Mutating a nanobody against a galectin-7-like protein from Saccostrea

Our target is a Saccostrea galectin-7-like protein, or possibly one domain of it: MSREKPVPYSTRVPDGVVPGRSIIIKGMVTADDRFAINLKSGEEFGFHFNPRPSQGCVVMNHCQGGWGPEERIDGSMFQAGQPFEICIHVQPNEYLVFINQNPDPHYFNIRLFPLEKYDELHIDGSVEINEITYA

Our starting nanobody, numbered sequentially like the target: QVQLQESGGGLVQPGGSLRLSCAASGDVSSILVMGWYRQSPGKQRELVATILSDGRTHHVYSVKGRFTISRENAKNAWYLQMNSLKPEDTGVYYCHAFELGLRSSWGQGTQVTVSS

Backbone model:
């Protein structure tokens, strides 16, 4: 059953964030400014995935007492009014992000360990959440 | 959909080696990530190692330096070389394919037992 979830949205990932786990978010961009999908522990972000449609990019980072160095990738697939499917696939030393039906993932090397600490899924910004699935 | 068949398990003494094999058939072009998982009695299945379509590999810390995942594209086969085996490595080892469209396929498993 598919239902919109309120944004901002936060939850503990069922059964935790461990190597081999997938978090699949289906949603829609609601405005061109930005939205973010985060794996958090308190105020720390083990993973910050931040599409910015107005800038045509996605910014990825970590936050621990401050933001680390940004990693930027092409974000032209995120446009207001467009649905998306994002899969965060957890590996021992990196997060793999599959976007829509593109078989080539984007990579973010894990900076904060243990990675399992960052088990709060947080989604915020100009986004509508239609479905979250864990595998 | 992909079908997976494991082989190569068995009984081995501590410090010994085994090589597990996973043969894939069906729509193998849909595979994005291949992995080996293991399950001890009474525990949840856990990741051991993965290999991506571009050849990049990942190993969990407890097996790093002892186990090596690899693939042979010509045979649609994946391997887990397990060296310096310990009793805590005992379990059922499963081959897993993460596929385009976010589908998963699992093999039936092969038993690995490390005991003196």
């Amino acid at each position: 059953m598919s239902r919109e979830k309120p944004v901002p949205y936060s939850t503990r990932v069922p059964d935790g964030v461990v190597p081999g786990r997938s978090i699949i978010i289906k949603g829609m961009v609601t405005a061109d400014d930005r939205f973010a999908i985060n794996l958090k522990s308190g105020e720390e972000f083990g993973f910050h995935f931040n599409p910015r449609p107005s800038q045509g990019c996605v910014v990825m980072n970590h936050c621990q007492g401050g933001w680390g160095p940004e990693e930027r990738i092409d974000g032209s697939m995120f446009q207001a009014g467009q649905p998306f499917e994002i899969c965060i696939h957890v590996q021992p030393n990196e997060y793999l992000v599959f976007i829509n039906q593109n078989p080539d993932p984007h990579y973010f090397n894990i900076r904060l360990f243990p990675l399992e600490k960052y088990d709060e899924l947080h989604i915020d910004g100009s986004v509508e959440i239609n479905e979250i699935t864990y595998a | 959909q992909v079908q997976l068949q494991e082989s190569g398990g068995g009984l081995v003494q501590p410090g010994g080696s085994l090589r597990l094999s996973c043969a894939a058939s069906g729509d193998v072009s849909s595979i994005l990530v291949m992995g080996w998982y293991r399950q001890s009695p009474g525990k949840q299945r856990e990741l051991v190692a993965t290999i991506l379509s571009d050849g990049r590999t990942h190993h969990v810390y407890s097996v790093k330096g002892r186990f090596t995942i690899s693939r042979e594209n010509a045979k649609n086969a994946w391997y887990l070389q397990m060296n310096s085996l310990k009793p805590e490595d005992t379990g059922v080892y499963y081959c897993h394919a993460f596929e385009l469209g976010l589908r998963s396929s699992w093999g039936q498993g092969t038993q690995v037992t490390v005991s003196s």

Every structure and binding outcome here comes from a computer prediction, not a measurement.

We begin in the binder's CDR3 with L100R and L102Y. L100 rests on target Q101 and P103, and L102 on target I24, E85 and C87. Bottom line: greatly improved predicted binding. R100 keeps only P103, while Y102 adds target F98 and Q101 to leucine's partners. The broad ring probably covers this strand surface better, though we can't divide the credit. Both mutations go forward, making this our incumbent, the best design so far.

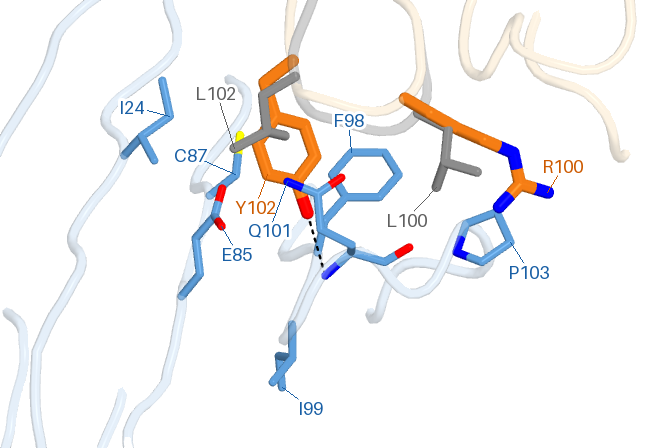
L102Y and L100R near target I24, E85, F98 and P103, with old side chains gray, new ones orange and target residues blue. Throughout, dashed lines are the polar contacts of just the one model drawn; the text goes by what most predictions agree on, which may be fewer bonds.

Now take R100K and Y102D, changing the arginine on target P103 and the tyrosine we just placed. Here's my read of the prediction: probably a large loss in affinity. The model cannot place this mutant reliably. I suspect aspartate, short and negative, is a poor substitute for a ring beside target E85.

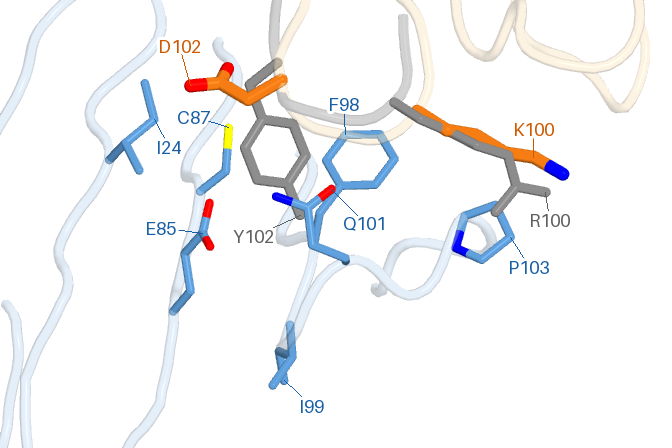
Y102D and R100K, overlaid on the incumbent's pose, near target I24, E85 and P103.

F98G and R100F alter binder F98, which leans on the target's H89 and its own F98, and the arginine on target P103. The prediction places this mutant far below the incumbent. No dependable pose emerges, but glycine presumably strips away useful nonpolar packing.

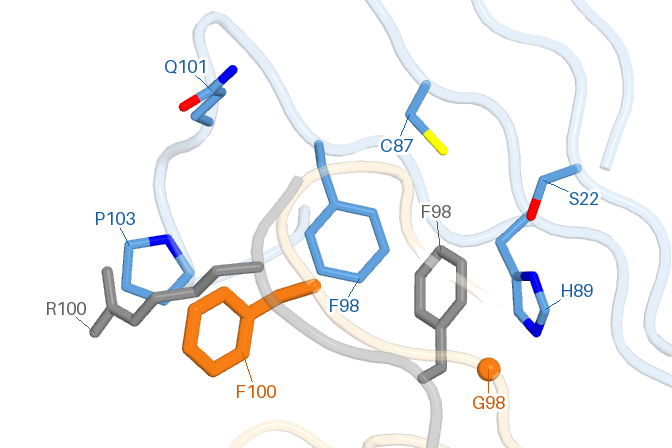
F98G and R100F near target H89, F98 and P103.

Next come H58D and S104N. In CDR2, binder H58 lies against target Q91, P92 and E94, hydrogen-bonding to E94; binder S104 has no lasting contact. This mutant is predicted to bind much more tightly. D58 sits against target P92 and N93 and hydrogen-bonds to N93's side chain and backbone, while binder H59 gains a backbone bond to N93. N104 just grazes target A135. The new bonds probably outweigh having a like charge near target E94. We carry both mutations into a new incumbent.

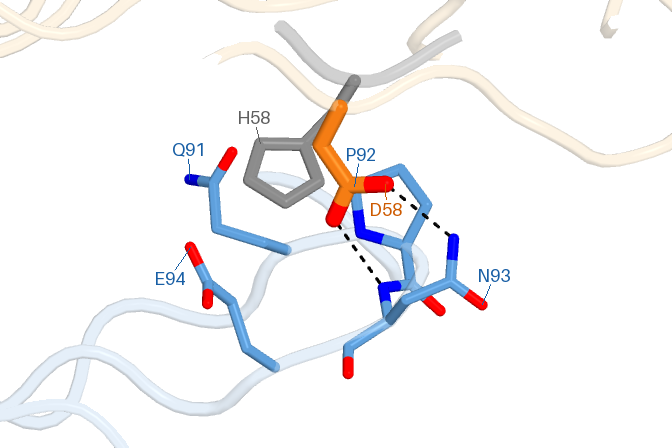
H58D beside target Q91, P92, N93 and E94.

Consider V33A and L52K. Binder V33 brushes target H89, Q91, L96 and F98, and L52 rests on target L96 and Y107. Predicted binding is impaired. A33 loses touch. K52 keeps L96 and forms a salt bridge with target E94, but binder D54 loses its hydrogen bond to Y107, and binder F98 leaves target S22. The added charge pair apparently doesn't compensate.

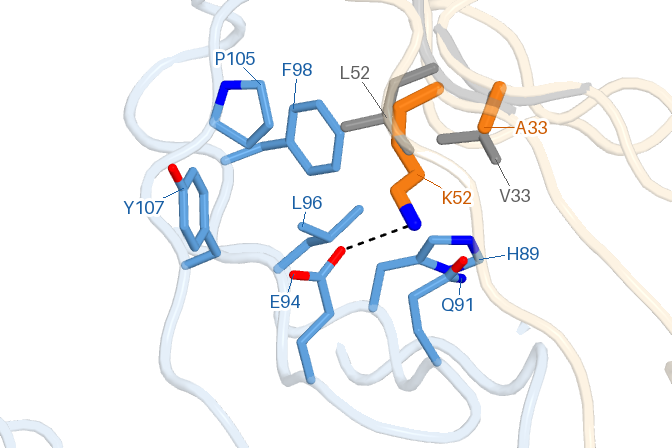
L52K and V33A near target H89, E94, L96 and Y107.

D54Y and Y102L replace the aspartate bonded to target Y107 and the tyrosine spanning target I24 to Q101. Bottom line: much poorer predicted binding. Y54 bonds to target D104 instead, L102 holds only I24, and the two chains' F98 rings separate. Thinner CDR3 packing is a likely cause.

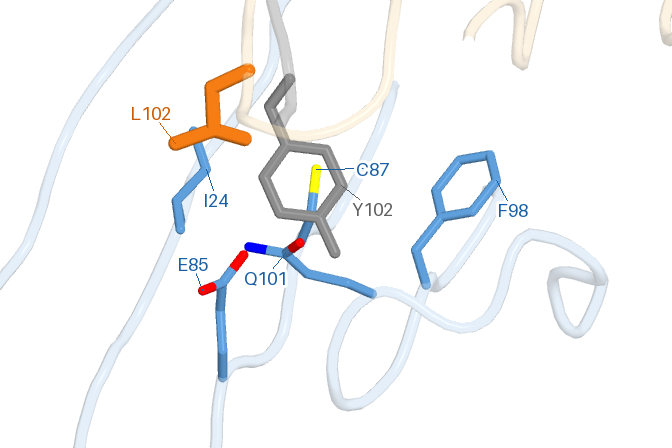
Y102L beside target I24, E85, C87, F98 and Q101.

With R56W and Y102D, we change that tyrosine and binder R56, which lies on target Y107 and forms a salt bridge with target E94. My read of the model: probably a large drop in affinity. W56 keeps Y107 but offers E94 only a hydrogen bond. D102 retains just target I24 and brings negative charge near E85, and binder H59 loses its bond to N93. Both packing and charge pairing seem to suffer.

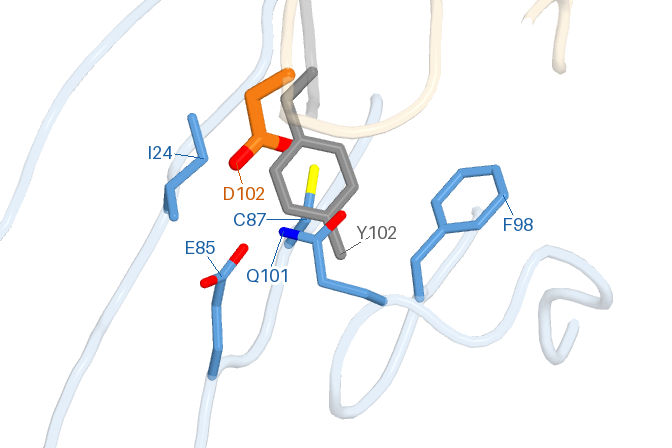
Y102D beside target I24, E85, C87, F98 and Q101.

L52G and D54N concern the binder's leucine on target L96 and Y107, and its aspartate bonded to Y107. The computation puts this mutant about level with the incumbent, which we keep. G52 makes no regular contact, N54 preserves the hydrogen bond, and binder R56 settles against target E94. So the leucine and the charge at 54 both look dispensable.

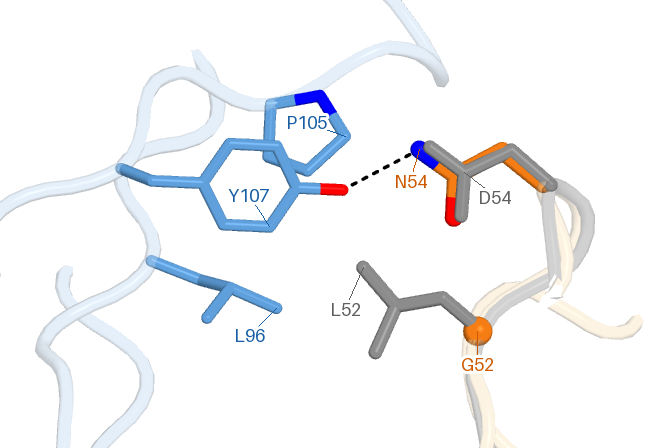
L52G and D54N near target L96, P105 and Y107.

What about R56V and N104K? Binder R56 pairs with target E94, and N104 skims target A135. The mutant is predicted to bind much like the incumbent, which stays. V56 scarcely reaches target H89, and binder K104 forms a salt bridge with target D104. But the nanobody sits differently, so this says little about dropping arginine in the original pose.

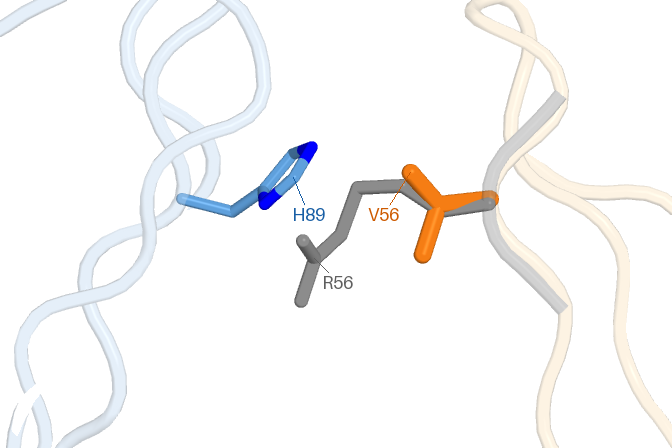
R56V near target H89, with the incumbent overlaid on the mutant's pose.

R56S and F98Q exchange that arginine, along with the binder phenylalanine lying on target S22, H89 and F98. Predicted binding is severely impaired, and the model finds no convincing arrangement. Losing a salt bridge and a nonpolar contact together is a plausible explanation.

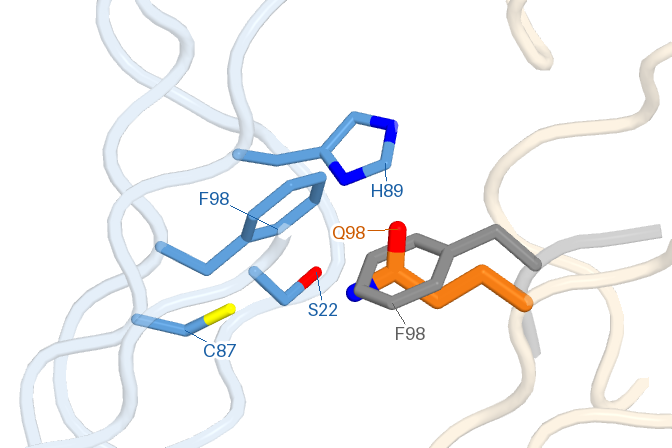
F98Q near target S22, C87, H89 and F98.

Now L52V and R100M, where the leucine touches target L96 and Y107, and the arginine target P103. Bottom line: predicted binding is about unchanged, so the incumbent stands. V52 only brushes its neighbors, M100 still rests on P103, and binder F98 picks up target C87. That suggests P103 is content with a long side chain, charged or not.

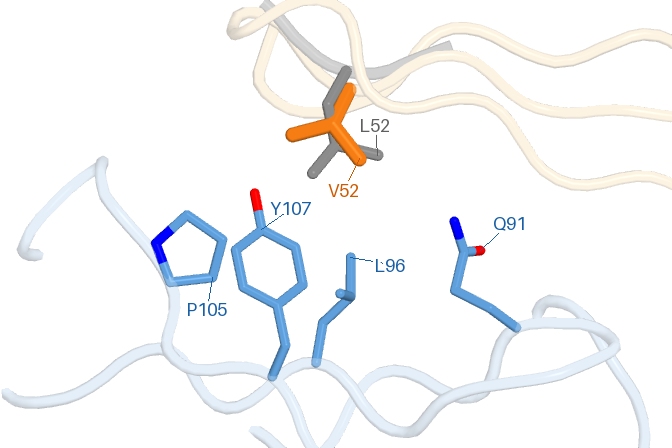
L52V near target Q91, L96, P105 and Y107.

R56W and Y102L revisit the binder's partner for target E94 and its ring across target I24 to Q101. My read: probably a large loss in modelled affinity. W56 again trades the salt bridge for a hydrogen bond, L102 reaches only target I24 and C87, and binder F98 leaves S22. Leucine again seems to cover too little, though tryptophan may share the blame.

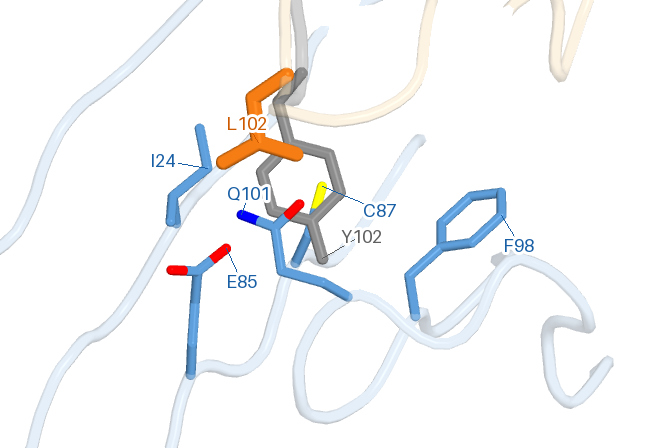
Y102L among target I24, E85, C87, F98 and Q101.

Take R56W with D58T, changing the binder's salt bridge to target E94 and its aspartate bonded to target N93. The prediction puts this mutant far below the incumbent. Both new residues hydrogen-bond to E94, and T58 keeps P92 but lets go of N93. Neutral bonds to E94 apparently cannot replace what is lost.

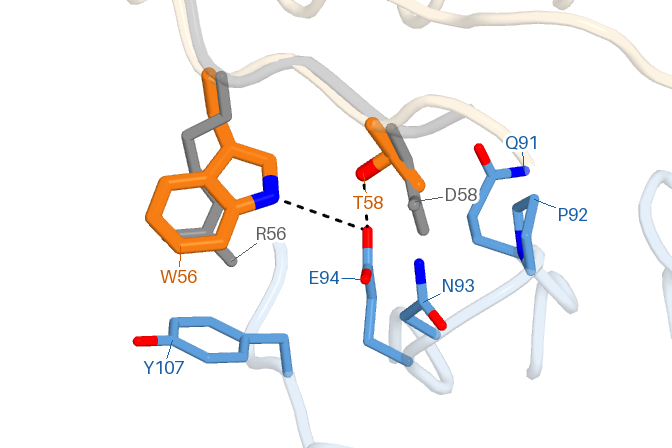
D58T and R56W near target P92, N93, E94 and Y107.

D58N and F98K alter that aspartate and the binder ring on target S22, H89 and F98. This mutant is expected to bind more loosely. N58 keeps the bond to N93's backbone but swaps the side-chain bond for one to target E94. K98 only hydrogen-bonds to S22, and binder Y102 loses target E85 and Q101. Disturbed CDR3 packing may outweigh any relief of repulsion at 58.

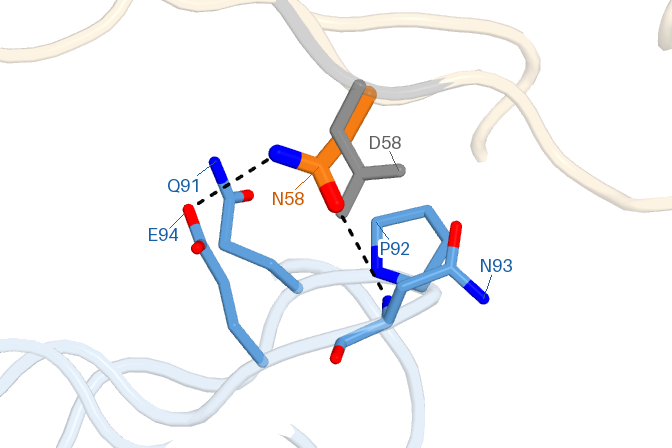
D58N beside target Q91, P92, N93 and E94.

Then there are L32G and Y102R. In CDR1, binder L32 lies on target F98 and P103, a surface it partly shares with binder Y102. Computed binding is strongly impaired. G32 merely grazes P103. R102 keeps target I24, C87 and F98, forms a salt bridge with E85 and bonds to the target's N100 backbone. Those look like good contacts, so the missing leucine may be responsible, but we can't separate the two.

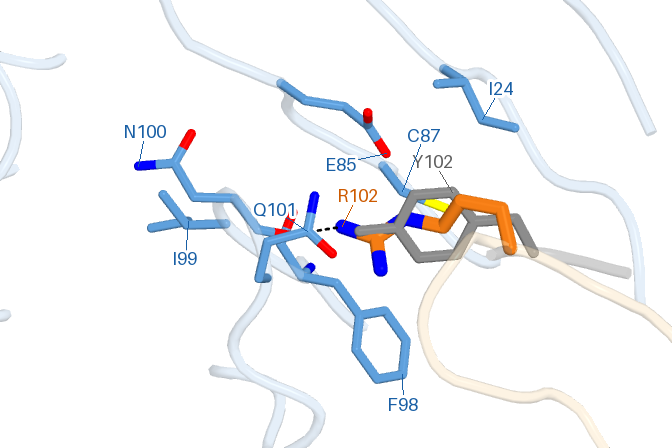
Y102R near target I24, E85, C87, F98 and N100.

D54W and F98L change the binder's hydrogen bond to target Y107 and its ring on target S22, H89 and F98. Bottom line: predicted binding is roughly unaffected, and we keep the incumbent. W54 maintains the bond and adds packing on target P105, while L98 holds only H89. Perhaps a smaller nonpolar residue suffices at 98, or tryptophan makes up the difference.

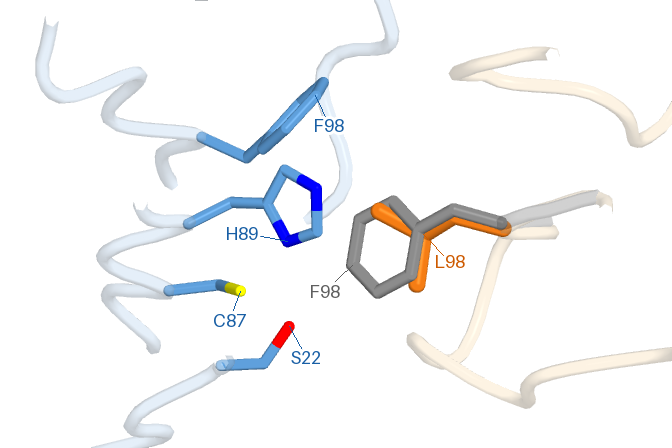
F98L near target S22, C87, H89 and F98.

D58L and R100F replace the aspartate bonded to target N93 and the arginine on target P103. Here's my read of the prediction: probably a loss in affinity. L58 lies against target Q91, P92 and E94, and F100 moves to target Q101. Binder Y102 gains a bond to Q101's backbone, but the bonds to N93 disappear, as do the contacts of binder L52 and D54 with Y107. Leucine's inability to hydrogen-bond probably contributes.

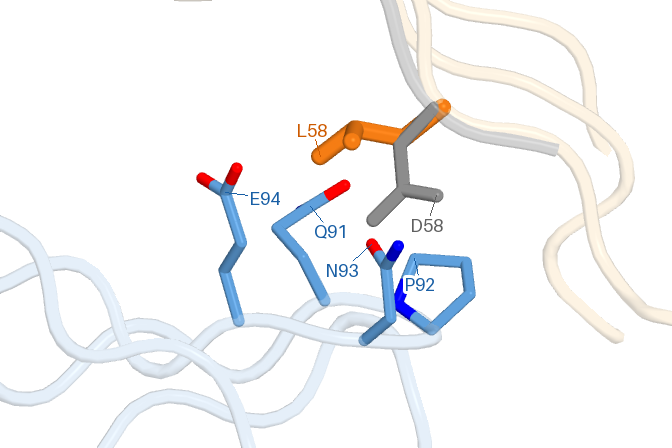
D58L beside target Q91, P92, N93 and E94.

Our best design therefore carries H58D, L100R, L102Y and S104N, and is predicted to bind far better than the start: QVQLQESGGGLVQPGGSLRLSCAASGDVSSILVMGWYRQSPGKQRELVATILSDGRTDHVYSVKGRFTISRENAKNAWYLQMNSLKPEDTGVYYCHAFERGYRNSWGQGTQVTVSS

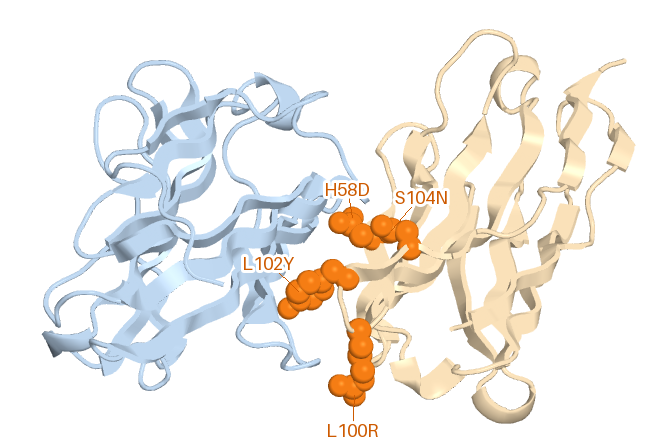
The final complex, with the target pale blue, the binder pale orange and side chains that differ from the start as orange spheres.

So what does this target want? Remembering that the mutations came in pairs, the predictions favor nonpolar cover over its strands: tyrosine at binder 102 across target I24, E85, C87, F98 and Q101, supported by leucine at 32 and phenylalanine, or perhaps leucine, at 98. Along the target's Q91 to E94 stretch they favor polar partners: aspartate at binder 58 for N93, arginine at 56 for E94, and the unvaried T50 for Q91, with binder L47 and V60 against P92.

Binder 52 tolerates smaller residues, 54 accepts several that bond to target Y107, and 100 takes arginine or methionine against P103. The predictions argue against replacing Y102, putting glycine or polar residues at 98, using tryptophan at 56, or giving up the bonds to N93. And they suggest that a new salt bridge is no bargain when packing is lost along with it.